# Reading a nanobody interface on pea BSK2, one substitution at a time

The target is BSK2, a serine/threonine-protein kinase from the pea plant, *Pisum sativum*; the chain used here may be only one domain of it.

Target sequence: MLSPLGKGGYNNEEGAENEFSFQEWTQQVQNILNTKKFGDIAFRDKDFKNTIEYYSKSVVMMSVPSATVFARRAFSYLMSEQAELALRDAMQVQVCIPDWPTSFYLQALALSKLRMETDAQDMLNDFAASRSTSIA

The binder is a nanobody, a single antibody domain that usually grips its target with three loops, CDR1, CDR2 and CDR3.

Starting nanobody: QVQLVETGGGLVQPGGSLKLSCAASGSTSSIIVTGWYRQAPGKQRELVATMVSDGTIHSEDSVKGRFTISRDNAKNTVYLQMNSLKPEDTAVYYCNALARGRRIEEYWGQGTQVTVSS

Residues are counted sequentially along each chain, not by an antibody numbering scheme. All structures and outcomes here are computed, not measured, and whether any of these designs binds in reality is unknown.

The modelled site is mostly helical and mixes two kinds of surface. One is greasy: the target's L87, M91, L111, L114 and M116. The other is charged: its E84, R88, D99, R115 and D119. In the starting nanobody, I32 (CDR1) and V52 (CDR2) lie against the greasy part, while L98 and I104 (CDR3) add more nonpolar contact. Y37, in the framework, and N96, in CDR3, hydrogen-bond to the target's R88. D54, R100 and R103 form salt bridges with the target's R115, D119 and D99.

Each design below changes one or two nanobody residues in the template, the best design so far.

## 1. E106Y

E106 sits late in CDR3, where it only grazes the target's M91 and Q92. The substitution replaces its negative charge with a large aromatic ring. The design is predicted to destabilize the complex strongly, and the template stays as it was. The model gives no reliable placement for Y106, so its contacts are unknown. The slight contacts of E106 don't explain so large a drop, though the loss of charge and the added bulk may both matter.

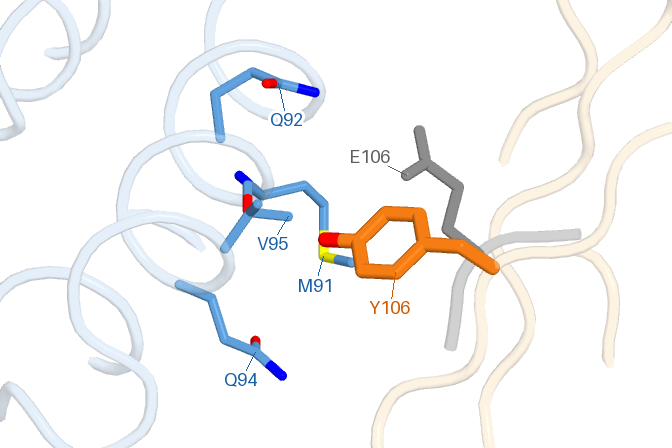
E106Y near the target's M91, Q92, Q94 and V95, with the old side chain in gray, the new one in orange and the target's residues in blue. Each close-up shows one of several predicted models, with close polar atoms joined by dashes; the text counts only contacts that most of the models share.

## 2. R102H

R102, also in CDR3, has no lasting contact with the target in the template. Histidine is smaller but still able to hydrogen-bond. This design ranks about level with the template, which is kept. H102 gains a hydrogen bond to the target's D126, while I104 loses its contact with the target's Q107. The gain and the loss may roughly offset each other.

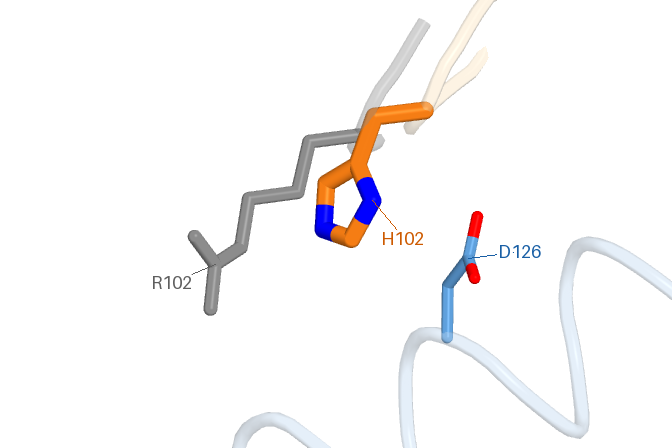
R102H beside the target's D126.

## 3. I32E and V52D

Two loops change here. I32 in CDR1 rests against the target's L111 and M116, and V52 in CDR2 against its L114. Both substitutions put an acid where a nonpolar side chain was. Predicted binding is far weaker, and neither change is carried forward. The new side chains have no dependable modelled position. A likely reason is that negative charges are poorly suited to greasy surroundings, though the pair can't be separated.

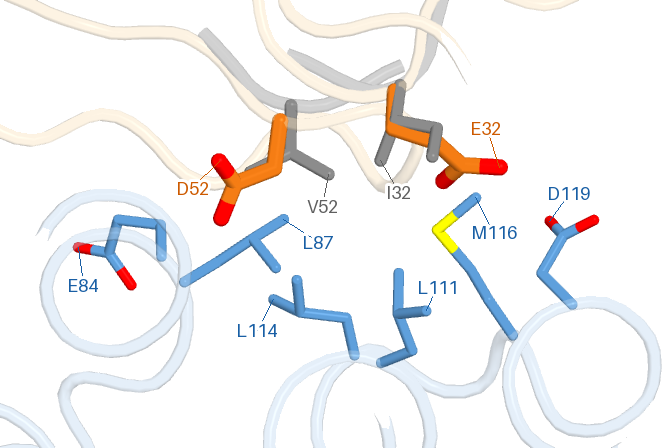
I32E and V52D, laid onto the template's pose, with the target's E84, L87, L111, L114, M116 and D119.

## 4. V33F and G35Y

V33 and G35 are both in CDR1. V33 lightly touches the target's L87 and R88, and G35 lightly touches R88. Both substitutions install a large aromatic side chain. The design ranks far lower, so the template is unchanged. Neither aromatic is placed with confidence. Crowding is a reasonable suspicion, since both residues grow considerably, but the model doesn't show which one does the harm.

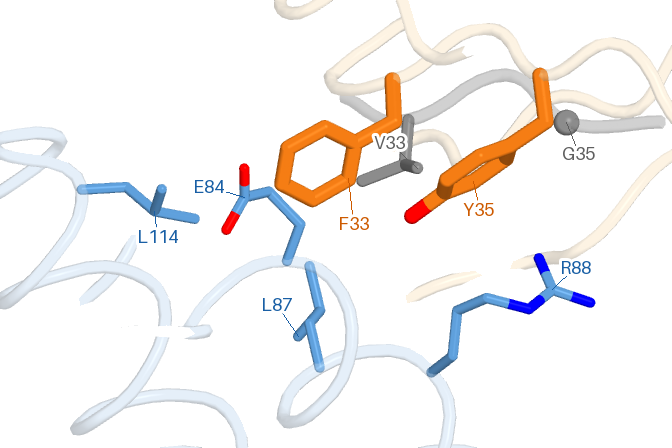
V33F and G35Y near the target's E84, L87, R88 and L114.

## 5. V33M and N96Y

V33 changes again, this time to the longer, flexible methionine. In CDR3, N96, which hydrogen-bonds to the target's R88, becomes tyrosine. The complex is predicted to be less stable, and the template holds. With no trustworthy pose for either new side chain, the contacts leave the result unexplained.

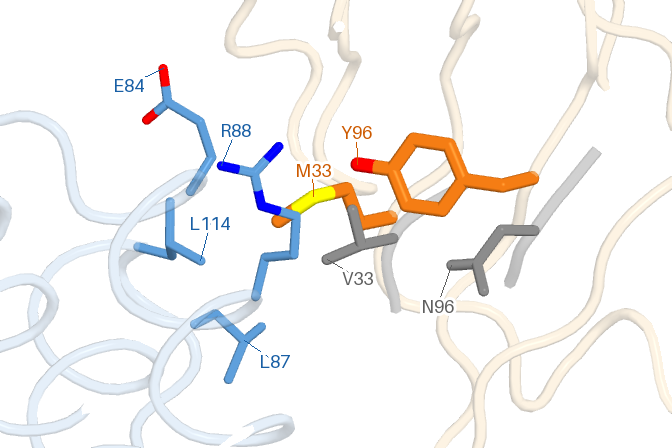
V33M and N96Y near the target's E84, L87, R88 and L114.

## 6. V33I and N96G

Here V33 gains just one carbon, while N96 loses its side chain entirely. As before, V33 makes light contact with the target's L87 and R88, and N96 hydrogen-bonds to R88. Predicted binding is weaker, and both substitutions are dropped. I33 brushes the target's L87 and L114, G96 makes no lasting contact, and I104 again loses the target's Q107. The missing hydrogen bond to R88 probably contributes, because glycine has no side chain to replace it.

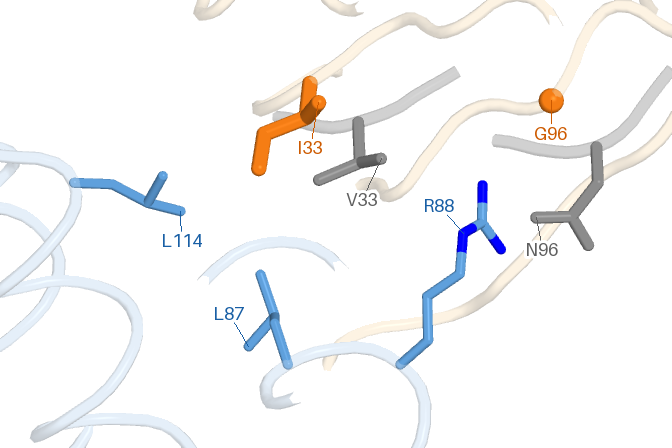
V33I and N96G near the target's L87, R88 and L114.

## 7. N96W and R100M

Both changes are in CDR3. N96 hydrogen-bonds to the target's R88, and R100 forms a salt bridge with its D119. Tryptophan and methionine replace them. The design is predicted to stabilize the complex, so both substitutions enter the template.

W96 now lies against R88, while M100 touches the target's L111 and D119. The pose shifts as well: V33 reaches the target's E84, T50 hydrogen-bonds to E84, and I104 gains L87 but loses Q107. The improvement comes despite a lost salt bridge, perhaps because nonpolar methionine suits L111. The two substitutions aren't tested apart.

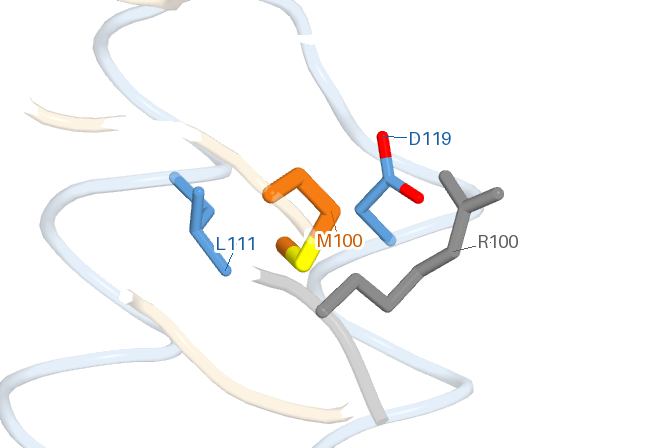
R100M near the target's L111 and D119.

## 8. I32V and L98Y

In the new template, I32 rests against the target's L87 and M116, and L98 in CDR3 against its L87 and R88. I32V trims a nonpolar side chain; L98Y brings in a larger, partly polar one. The design ranks far lower and the template remains. Neither residue is confidently placed. Tyrosine's size and polarity may fit poorly where leucine sat, but the shared test leaves this open.

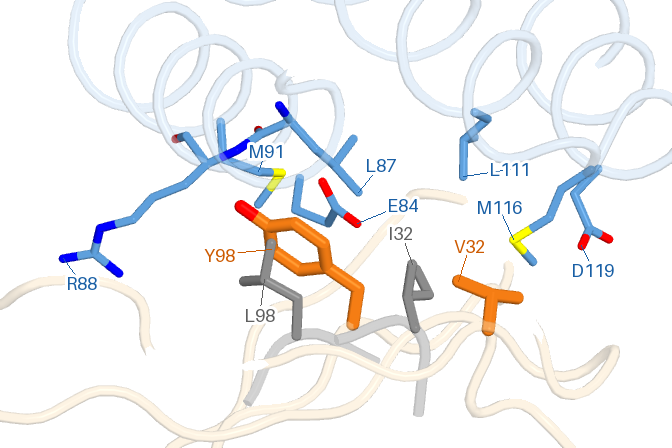
L98Y and I32V near the target's E84, L87, R88, M91, L111, M116 and D119.

## 9. I104S

I104 in CDR3 lies against the target's L87 and M91. Serine is smaller and polar. Alone, this substitution is predicted to destabilize the complex strongly, so I104 stays. S104 keeps M91 but loses L87, and L98 picks up contact with M91. In this template, the lost nonpolar contact is the likeliest cost.

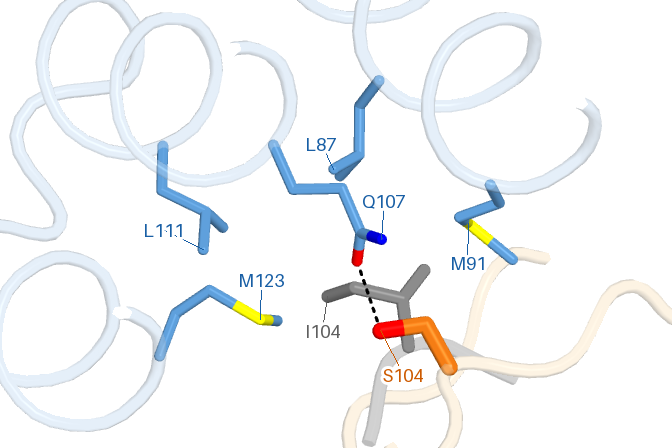
I104S near the target's L87, M91, Q107, L111 and M123.

## 10. I32K and R103N

I32 still lies against the target's L87 and M116, whereas R103 in CDR3 has no lasting contact in this template. The substitutions put a positive charge at 32 and remove one at 103. Predicted binding is far weaker, and the template is retained. Neither new side chain has a reliable pose. Lysine's charge is probably unwelcome beside leucine and methionine, although R103N may also play a part.

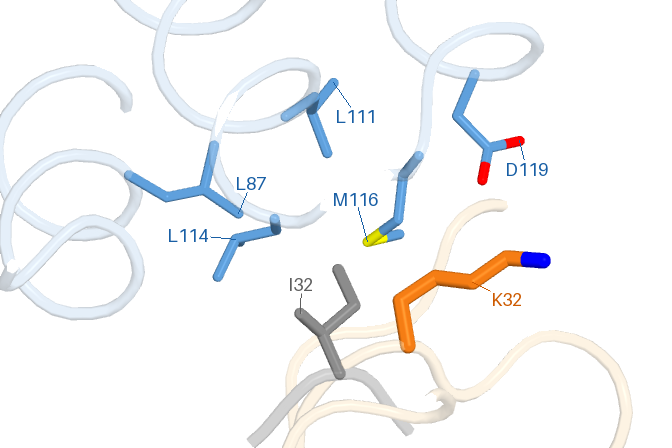
I32K near the target's L87, L111, L114, M116 and D119.

## 11. T34S and W96N

T34 in CDR1 has no lasting contact, and W96 lies against the target's R88. The first substitution is a small trim; the second restores the starting asparagine. This design ranks higher, and both changes are carried forward, with M100 still in place.

N96 regains its hydrogen bond to R88, and S34 lightly touches the same residue. Elsewhere, H58 reaches the target's L85, R102 forms a salt bridge with D126, and R103 meets F104, while T50 loses its hydrogen bond to E84. The added polar contacts plausibly help, but the gain belongs to the pair.

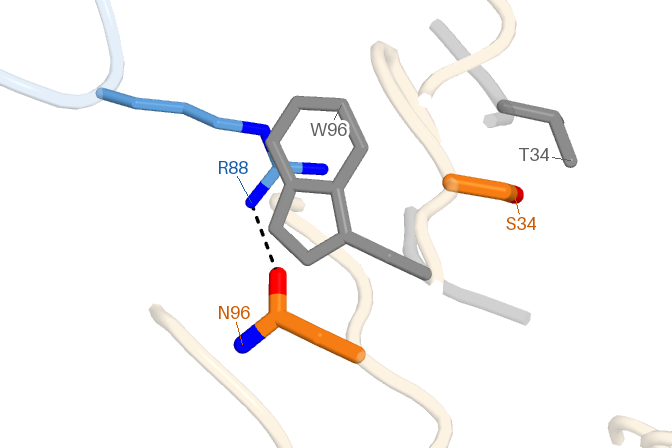
W96N and T34S beside the target's R88.

## 12. M100L and R102Q

M100 touches the target's L111, M116 and D119, and R102 now holds a salt bridge with D126. Leucine is a close nonpolar relative of methionine; glutamine is polar but uncharged. The complex is predicted to be less stable, and the template doesn't change. L100 keeps only D119, and Q102 just grazes D126. R103 also loses its contacts with the target's F104, D126 and S130. Glutamine can't form a salt bridge, which may account for part of the loss.

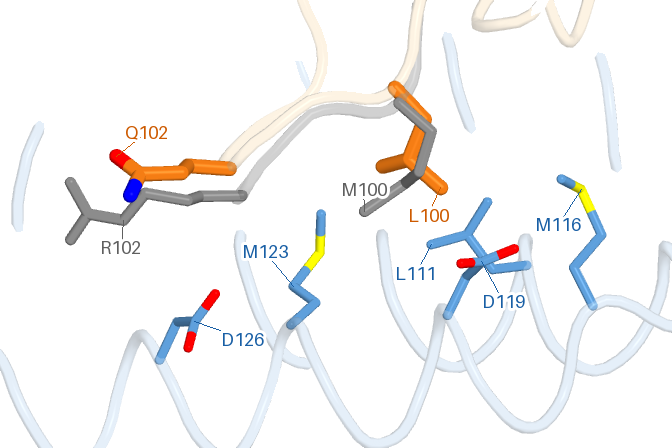
M100L and R102Q near the target's L111, M116, D119, M123 and D126.

## 13. V33E and I104Q

V33 lies against the target's E84, and I104 against its L87, M91, Q107 and L111. Both nonpolar side chains become polar, one of them charged. The design ranks far lower and is set aside. No confident position emerges for either. E33 would bring a negative charge towards E84, also negative, so repulsion is a plausible factor, but I104Q can't be ruled out.

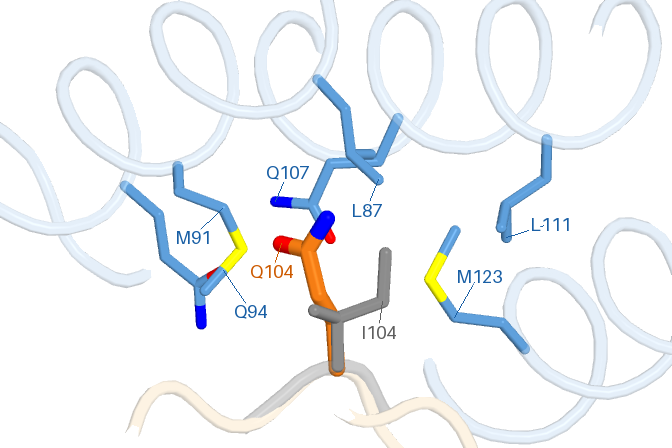
I104Q, laid onto the template's pose, with the target's L87, M91, Q94, Q107, L111 and M123.

## 14. I104S

The substitution from design 9 returns, now in a template with S34 and N96. I104 still has its four nonpolar and polar neighbours: the target's L87, M91, Q107 and L111. This time predicted binding is stronger, and S104 joins the template.

S104 hydrogen-bonds to the target's Q94, a natural partner for a small polar side chain. The pose shifts: I32 gains M91, and V33 gains L87 and R88. In exchange, L98 loses L87, M100 loses L111, and R102 loses its salt bridge with D126. The contacts don't fully explain why serine fares so differently in the two templates.

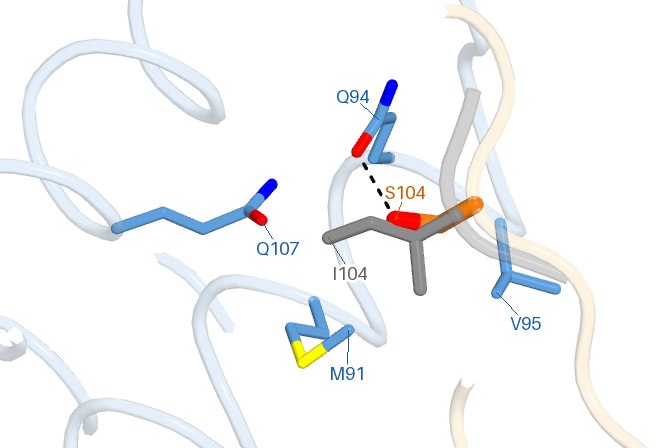
I104S near the target's M91, Q94, V95 and Q107, with the earlier binder laid onto the new pose.

## 15. T50H and G101D

T50 in CDR2 hydrogen-bonds to the target's R88, while G101 in CDR3 uses its backbone to hydrogen-bond to Q94. Histidine and aspartate are both larger than the residues they replace. The design is predicted to destabilize the complex strongly, and neither is kept. Neither has a dependable pose. Added bulk may disturb these contacts, but the pair leaves the cause unresolved.

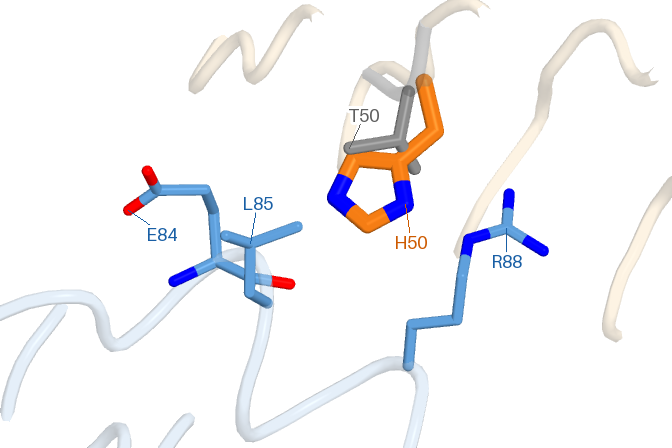
T50H, laid onto the template's pose, with the target's E84, L85 and R88.

## The best design

The best design is the one from trial 14. It differs from the start by T34S, R100M and I104S, and its predicted binding is far stronger.

Final nanobody: QVQLVETGGGLVQPGGSLKLSCAASGSTSSIIVSGWYRQAPGKQRELVATMVSDGTIHSEDSVKGRFTISRDNAKNTVYLQMNSLKPEDTAVYYCNALAMGRRSEEYWGQGTQVTVSS

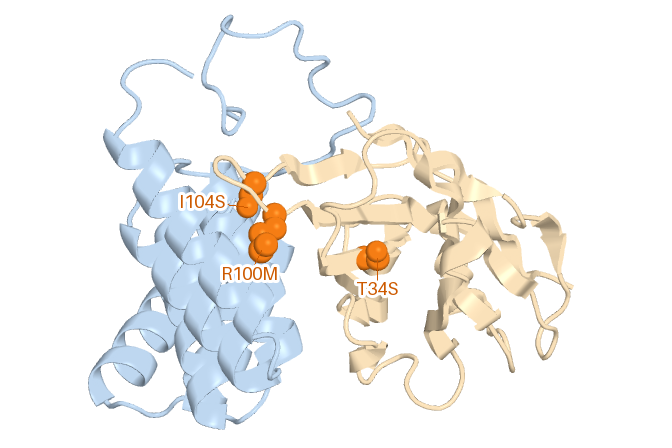
The whole final complex, with the target in pale blue, the binder in pale orange and the side chains that differ from the start as orange spheres.

## What this target wants from a binder

The predictions favor a nonpolar CDR1 and CDR2 surface against the target's L87, M91, L114 and M116. I32 and V52 supply it in the final model, and designs with acid at both positions, or lysine at 32, rank far lower, always with a second change present. V33 is best left alone: phenylalanine, methionine, isoleucine and glutamate all appear in lower-ranking designs, though never by themselves.

The target's R88 favors polar partners. Y37, T50 and N96 all hydrogen-bond to it in the final model, as does the backbone of S34. Asparagine looks like the safest choice at 96; tryptophan also appears in an improved design, but glycine and tyrosine appear only in weaker ones.

In CDR3, the predictions favor leucine at 98 and methionine at 100, where M100 meets the target's D119 and M123. Serine at 104 suits Q94, but only in the later template, so that lesson depends on its surroundings. E106, which hydrogen-bonds to the target's Q92 in the final model, should stay: its swap to tyrosine, tested alone, is costly. Position 102 seems more tolerant, at least of histidine in the starting design.

What to avoid, then, is charge against the greasy patch, extra bulk around V33 and G35, and, more tentatively, larger residues at T50 and G101.